# A nanobody against the BRCT domain of mouse BARD1

A methionine, with its long, flexible, sulfur-containing side chain, marks this site on the BRCT domain of mouse BRCA1-associated RING domain protein 1 (BARD1). Around it lie greasy helical residues, bordered by a lysine, an aspartate and a histidine-bearing loop. Every structure and binding outcome here is a computational prediction, with no laboratory measurement behind it.

Target sequence: LLPKLFDGCYFFLGGNFKHHPRDDLLKLIAAAGGKVLSRKPKPDSDVTQTINTVAYHAKPESDQRFCTQYIVYEDLFNCHPERVRQGKVWMAPSTWLISCIMAFELLPLDS

Starting binder, a 113-residue nanobody: QVQLQESGGGLVQPGGSLRLSCAASGTGSELLYMGWYRQAPGKERELVASILLSYIINYAESVEGRFTISRDNVKNTLYLQMNSLKPEDTAMYYCRDFIRGSWGQGTQVTVSS

Predicted complex (target, then binder):
Amino acid sequence: LLPKLFDGCYFFLGGNFKHHPRDDLLKLIAAAGGKVLSRKPKPDSDVTQTINTVAYHAKPESDQRFCTQYIVYEDLFNCHPERVRQGKVWMAPSTWLISCIMAFELLPLDS
Amino acid sequence: QVQLQESGGGLVQPGGSLRLSCAASGTGSELLYMGWYRQAPGKERELVASILLSYIINYAESVEGRFTISRDNVKNTLYLQMNSLKPEDTAMYYCRDFIRGSWGQGTQVTVSS
């Protein structure tokens, strides 16, 4: 009855995945209603800007409501991004994606 | 949608073992986040064990060390191995697909001498 967890959300799997295999993450994203991007989203690109979805399960005051594109990476050996979000695009560790599925909630990314 | 059917319940003595199975139909390799619940008479249904993918596993404290959840992706079947069974494990056991919200019909486990 309710939209799936990742309704309105787009994901790109960037880099190497050792502990959370890429194929497993793709299956979870699809089963949870997310869409997979074929190219890495760049905040300033026309393609990134044409995606104007609303993330159904995002909290109303959250930036995740309208900034719905995620670059998913595996956090290996303290490879943290300098920015968690730029424009409509988030950097999110694969552990965040797993945690969202387990909690059925779009968990916050800002620290 | 997905249909879930449990089997393997029965009557067993304290200290015994049973293996429950939950066969899924209508799904393929997409059976990704599964769990076992149980409900004893007069009590609410409680989570016993869960498995996300094939390696993110959680157990209720009351069954940890005695129960093992696992999954066979080829047979599309979820398992619960129950060892060192106690009378308080007596309950109807249900499997659940967390992604789709589906439940099975349940299989009765009775532990008594």

Numbering runs sequentially along each chain rather than following an antibody scheme. Initially, the binder's CDR1 loop meets the target's K27, L28, I101 and M102, CDR2 reaches D24, L28, I98 and M102, and CDR3 touches A31. Each variant mutates the current lead, the best design so far, and is compared with it.

## CDR1 and its neighboring loops

The first variant is L32I, in CDR1, where the binder's leucine rests against the target's K27 and L28. Modeling suggests that the binder loses affinity. Isoleucine only grazes those residues and A31. It is just as greasy as leucine but branches nearer the backbone, so shape is the likely problem.

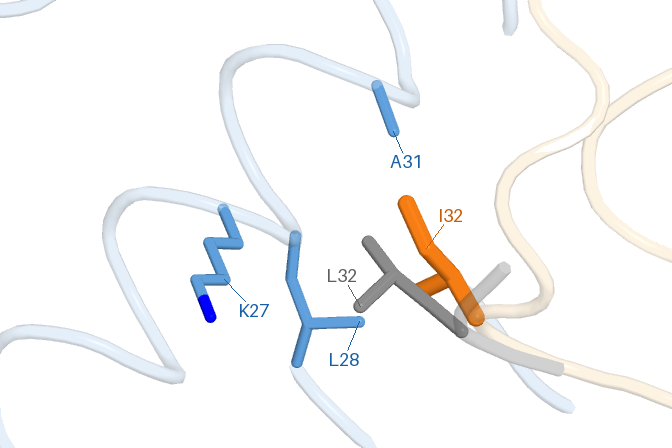
L32I beside the target's K27, L28 and A31, with the old side chain gray, the new one orange and target residues blue. Dashes in these pictures mark polar contacts in a single prediction; only those that persist from model to model count as bonds in the text.

L52I+Y55L alters CDR2, where L52 lies against the target's L28, I98 and M102, and Y55 skims H19, H20, P21 and D24. Carrying both mutations, the binder is predicted to attach much less firmly. No reliable bound arrangement emerges, so contacts cannot tell us which mutation is responsible.

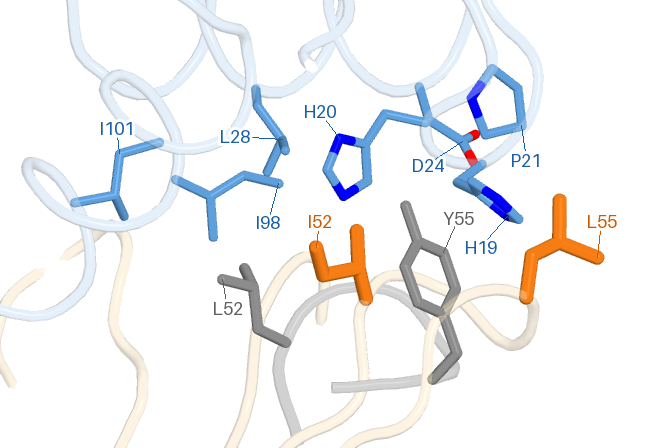
L52I+Y55L near the target's H19, H20, P21, D24, L28 and I98.

L32A+I99T replaces the leucine that meets the target's K27 and L28, along with the CDR3 isoleucine that meets A31. This variant may well bind far less tightly than the current lead, and the model cannot place it with confidence. Both mutations remove nonpolar surface, a plausible cost that we cannot apportion between them.

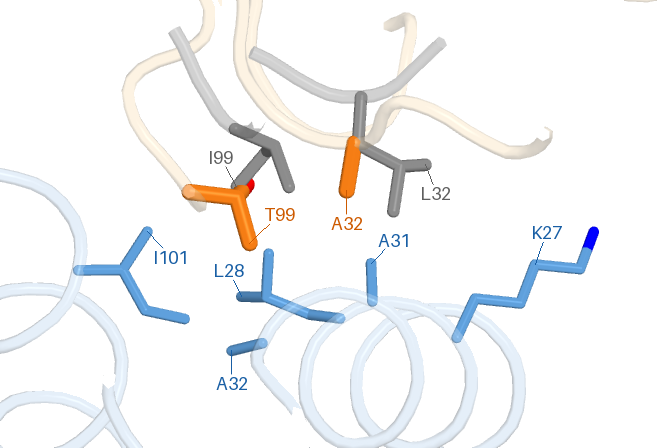
L32A+I99T near the target's K27, L28, A31, A32 and I101.

In Y33L+N58S, the outgoing CDR1 tyrosine lies against the target's I101 and M102, while the CDR2 asparagine just brushes M102. Introduced together, the mutations are a predicted improvement for binding, and both are carried forward. L33 keeps the tyrosine's partners, and S58 makes no lasting contact.

The binder also settles differently. In CDR3, F98 gains the target's M102, and I99 gains L28 and I101. In CDR2, L52 leaves M102, L53 leaves L28 and I56 leaves I98. A smaller residue at position 33 may let CDR3 approach the greasy surface, although neither mutation is tested alone.

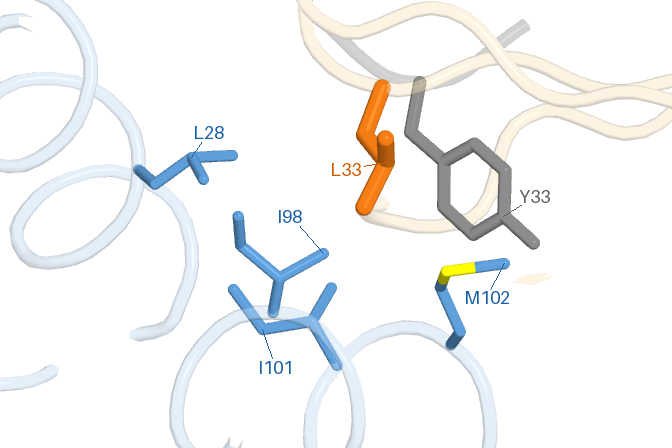
Y33L beside the target's L28, I98, I101 and M102.

## CDR2 and the surface around the target's D24

L53V shortens a binder leucine that now leans on the target's D24. Given this mutation, the model expects improved binding, and the variant becomes the current lead. Valine makes only glancing contact with D24. Covering a carboxylate with hydrocarbon deprives it of water, so backing away may relieve that cost.

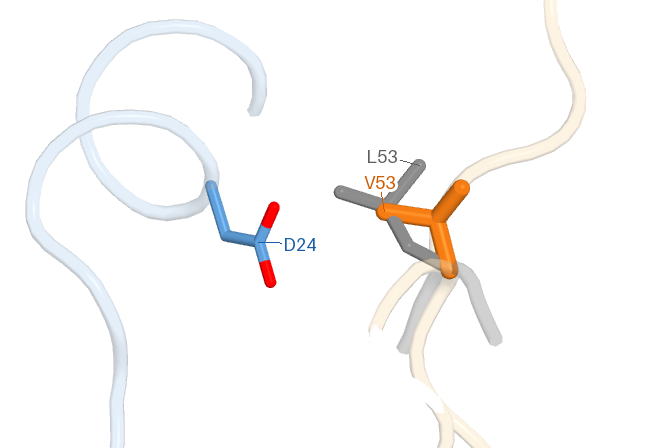
L53V beside the target's D24.

L52Y puts an aromatic ring where the binder's leucine touches the target's D24 and L28. With this mutation, the current lead is predicted to remain the better binder. Yet tyrosine keeps both partners, adds H20, L25 and I98, and hydrogen-bonds to the backbone of L25. More contact need not mean better binding: the new bond may fail to repay the cost of burying a hydroxyl.

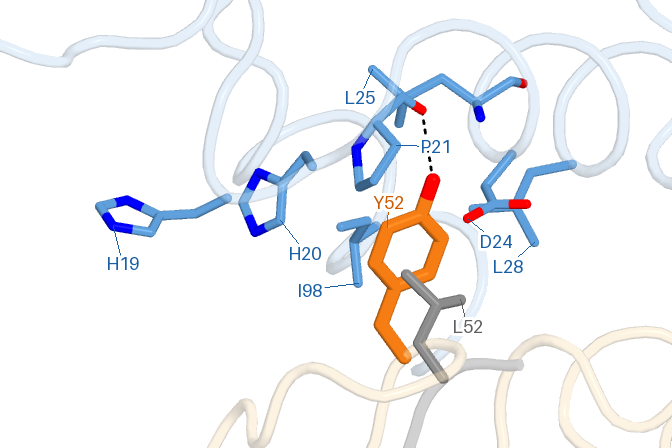
L52Y among the target's H20, D24, L25, L28 and I98.

S50A+L52Y makes the same replacement of the leucine beside the target's D24 and L28, and also changes a serine that grazes M102. Modeling suggests that the binder loses affinity here too. A50 still only grazes M102, while Y52 meets H20, D24, L28 and I98 and again bonds to the L25 backbone. Alanine evidently does not rescue the tyrosine.

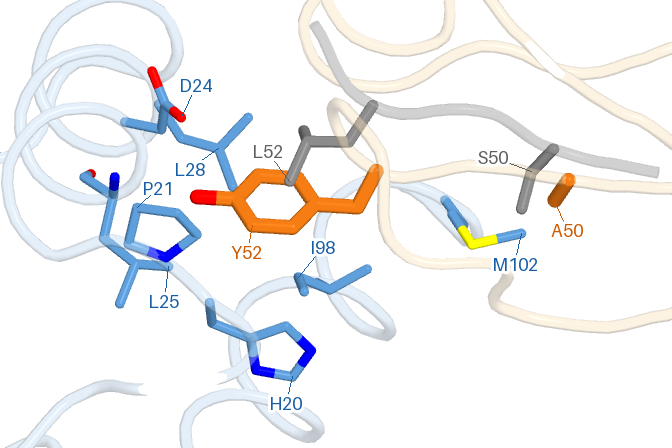
S50A+L52Y near the target's H20, D24, L25, L28, I98 and M102.

## CDR3 and CDR1 over the target's helices

I99N places a polar amide where the binder's isoleucine nestles against the target's L28, A31 and I101. Carrying it, the binder is expected to attach far less firmly. Asparagine instead touches K4 and hydrogen-bonds to the backbone of A31.

The whole binder moves. Its L32 trades the target's K27 for A31, its L33 trades M102 for A31 and A32, and its E30 loses a salt bridge to K27. An amide is probably a poor substitute for hydrocarbon on this nonpolar patch.

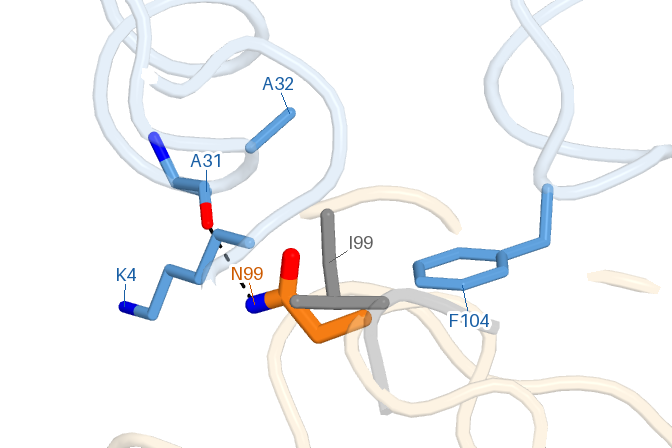
I99N near the target's K4, A31, A32 and F104, with the old binder overlaid on the new pose.

L33T+R96E changes a CDR1 leucine that now rests on the target's M102 and a CDR3 arginine that brushes it. The variant may well bind much less tightly than the current lead. T33 merely skims L28 and I101, and E96 finds no stable partner.

As the binder repositions, L52 picks up the target's M102 and V53 picks up K27 and L28, but I99 leaves L28 and the E30 salt bridge breaks. Lost cover for the methionine, the charge reversal, or both could be responsible.

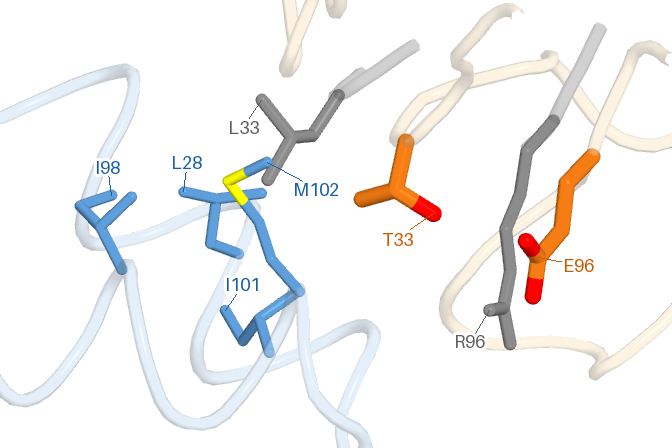
L33T+R96E near the target's L28, I98, I101 and M102.

L32E brings a negative charge to the binder position that contacts the target's K27 and L28. Introduced into this binder, it is a large predicted setback. Glutamate forms no salt bridge with the lysine and only grazes A31.

In the altered arrangement, the binder's Y37 hydrogen-bonds to the backbone of the target's M102, Y55 bonds to D24, and V53 meets L28. However, E30 loses K27, L33 loses M102 and I99 loses L28. Position 32 probably serves to cover L28 and the hydrocarbon stem of K27, a job that suits a carboxylate poorly.

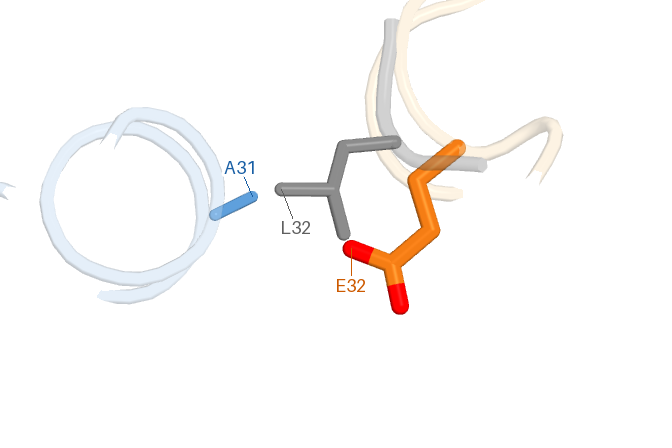
L32E near the target's A31, with the old binder overlaid on the new pose.

I99F enlarges the CDR3 residue seated against the target's L28, A31 and I101. Given this mutation, the model expects sharply diminished binding. Phenylalanine keeps all those partners and adds A32, so the contacts do not explain the loss. Perhaps a flat, rigid ring fits this spot less comfortably than isoleucine.

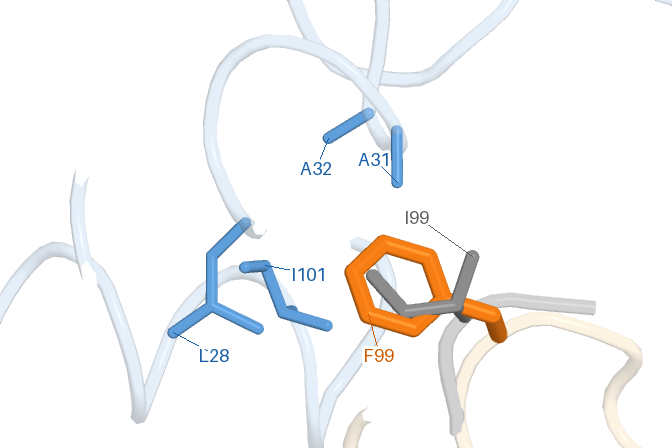
I99F among the target's L28, A31, A32 and I101.

## The CDR2 loop and its flanks

S50G+L52F removes the serine side chain that skims the target's M102 and replaces the leucine touching D24 and L28. With these mutations, the current lead is predicted to be roughly matched, and it stays in place. G50 still skims M102, F52 spreads across H20, D24, L25, L28 and I98, and the binder's L33 gains L28.

This fits the idea that tyrosine's hydroxyl is the liability at position 52. However, glycine might also make room for the ring, so the comparison is not clean.

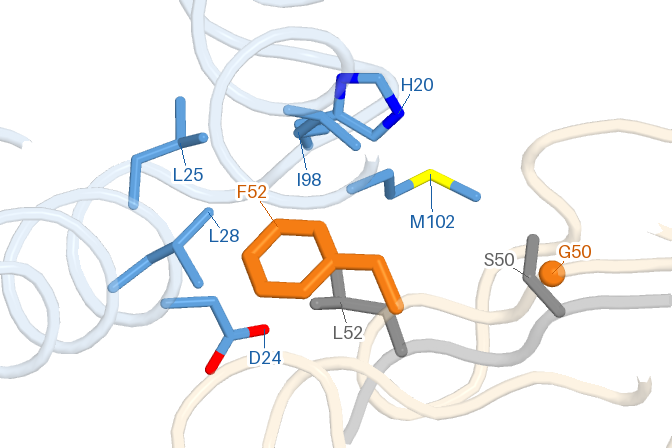
S50G+L52F near the target's H20, D24, L25, L28, I98 and M102.

L52K+I56L again replaces the leucine beside the target's D24 and L28, along with an isoleucine that contacts H19. Modeling suggests that the binder loses much of its affinity. K52 lies against I98 and M102 instead of pairing with D24, L56 meets H20, and the displaced binder's I99 loses I101. A charge in greasy surroundings is a plausible penalty, though I56L may contribute.

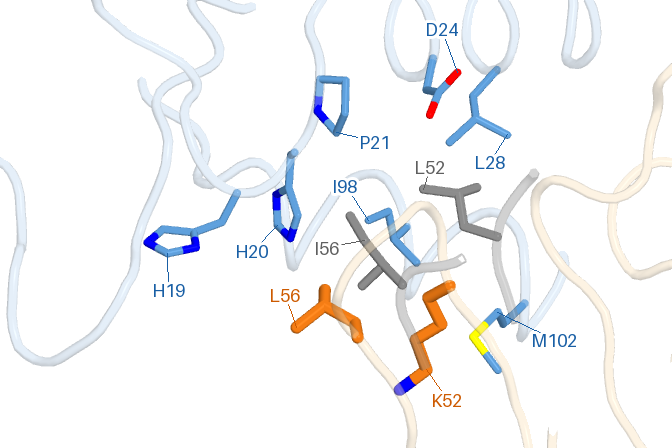
L52K+I56L near the target's H19, H20, D24, L28, I98 and M102.

I57P changes a CDR2 residue with no persistent target contact. Carrying it, the binder is predicted to attach more firmly, and this variant becomes the current lead. Proline makes no steady contact either, but the backbone of the binder's S54 gains a hydrogen bond to the target's D24, while L52 leaves L28. Proline restricts backbone rotation and may hold the loop in a shape that presents S54 to the aspartate.

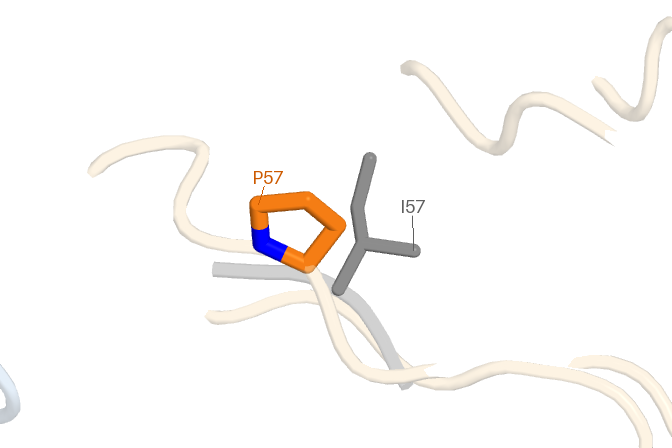
I57P, with no target residue close enough to be drawn.

## The binder's contacts along the target's D24, L28 and M102

S54F+F98S replaces a serine that hydrogen-bonds to the target's D24 through both backbone and side chain, and a phenylalanine that covers M102. The variant may well bind far less tightly than the current lead, and no trustworthy complex is obtained. Either mutation could do harm, since one puts a greasy ring beside a charge and the other puts a small polar group beside a greasy residue.

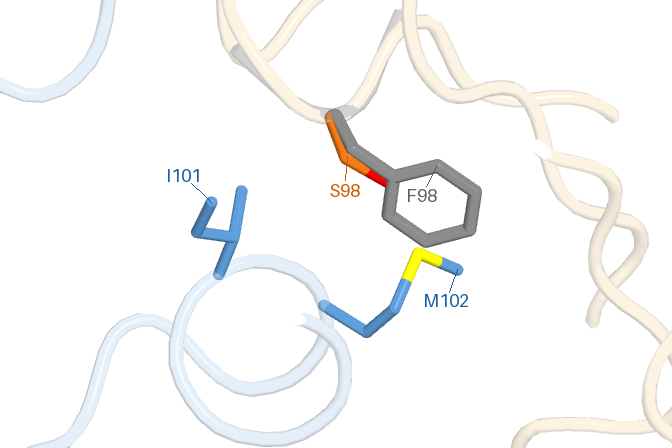
F98S near the target's I101 and M102.

L32T puts a short, polar residue in place of the binder leucine lying on the target's K27 and L28. This mutation is a major predicted setback for binding. Threonine only brushes L28 and A31, although the binder's I99 gains A32. Like isoleucine, threonine branches close to the backbone, and it probably lacks leucine's nonpolar reach.

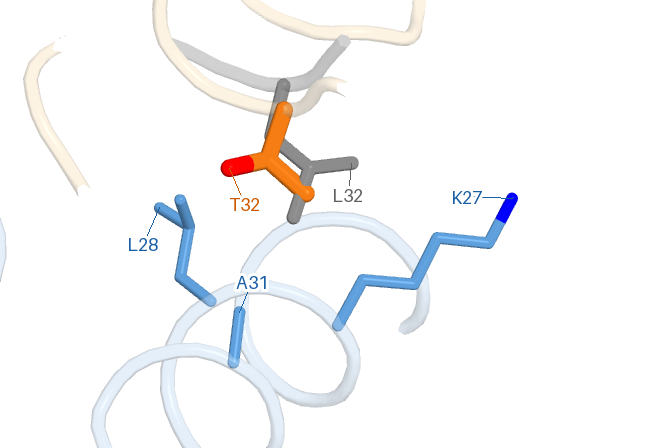
L32T beside the target's K27, L28 and A31.

L32V+L33S shrinks both CDR1 leucines, which contact the target's K27 and L28 and its M102, respectively. Given this pair, the model expects greatly diminished binding. V32 has no consistent contact, and S33 just grazes L28.

The binder slides, bringing its L52 to the target's I98, V53 to L28 and Y55 to H20. It loses the E30 salt bridge, the L52 contact with D24 and the S54 backbone bond. The leucines likely help hold the whole interface in register, though their separate shares are unresolved here.

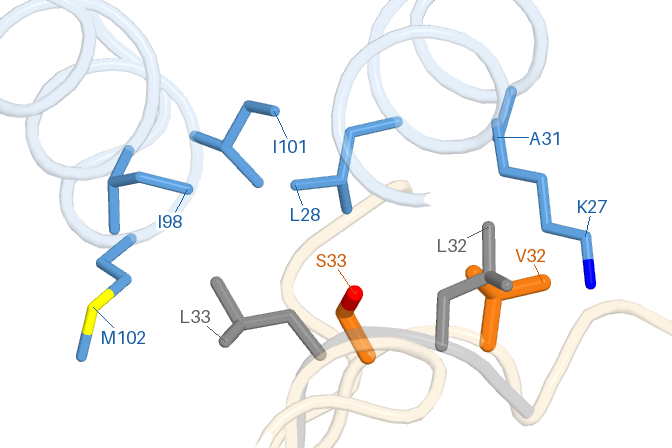
L32V+L33S near the target's K27, L28, A31, I98, I101 and M102.

## What this target wants

The best design overall carries Y33L+L53V+I57P+N58S. It is predicted to bind far better than the starting nanobody, with a confidently modeled interface.

Final binder: QVQLQESGGGLVQPGGSLRLSCAASGTGSELLLMGWYRQAPGKERELVASILVSYIPSYAESVEGRFTISRDNVKNTLYLQMNSLKPEDTAMYYCRDFIRGSWGQGTQVTVSS

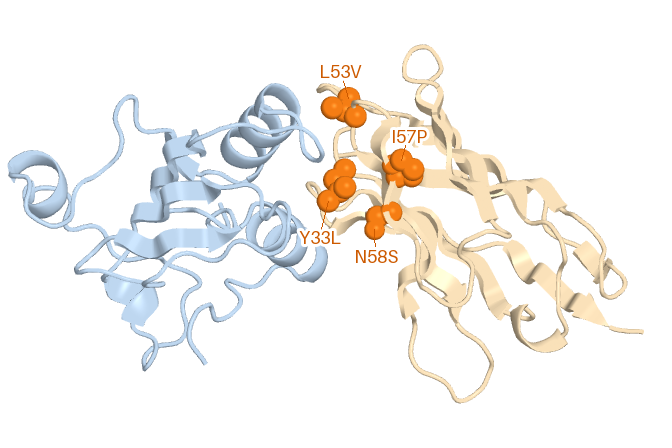
The final complex, with the target pale blue, the binder pale orange and side chains that differ from the start as orange spheres.

The predictions favor closely fitted nonpolar side chains at the center. Keep leucine at binder position 32, against the target's K27 and L28, and isoleucine at 99, against L28, A31 and I101. Even greasy substitutes fare worse at both. The target's M102 is covered by the binder's L33, F98 and framework L47, although the evidence for 33 and 98 comes from paired mutations and 47 is untested.

At the rim, the favored design pairs the binder's E30 with the target's K27 and offers D24 hydrogen bonds from S54. Its L52 meets H20 and D24, and its I56 meets P21. Valine is preferred to leucine at 53, and proline to isoleucine at 57, where it probably shapes the loop. Phenylalanine at 52 is tolerated alongside G50, without predicted gain.

The predictions argue against shortened, polar or charged replacements for the central hydrophobic residues, and against tyrosine at 52 or phenylalanine at 99. Here, extra contacts are a poor guide to predicted affinity, and side-chain shape appears to matter as much as greasiness.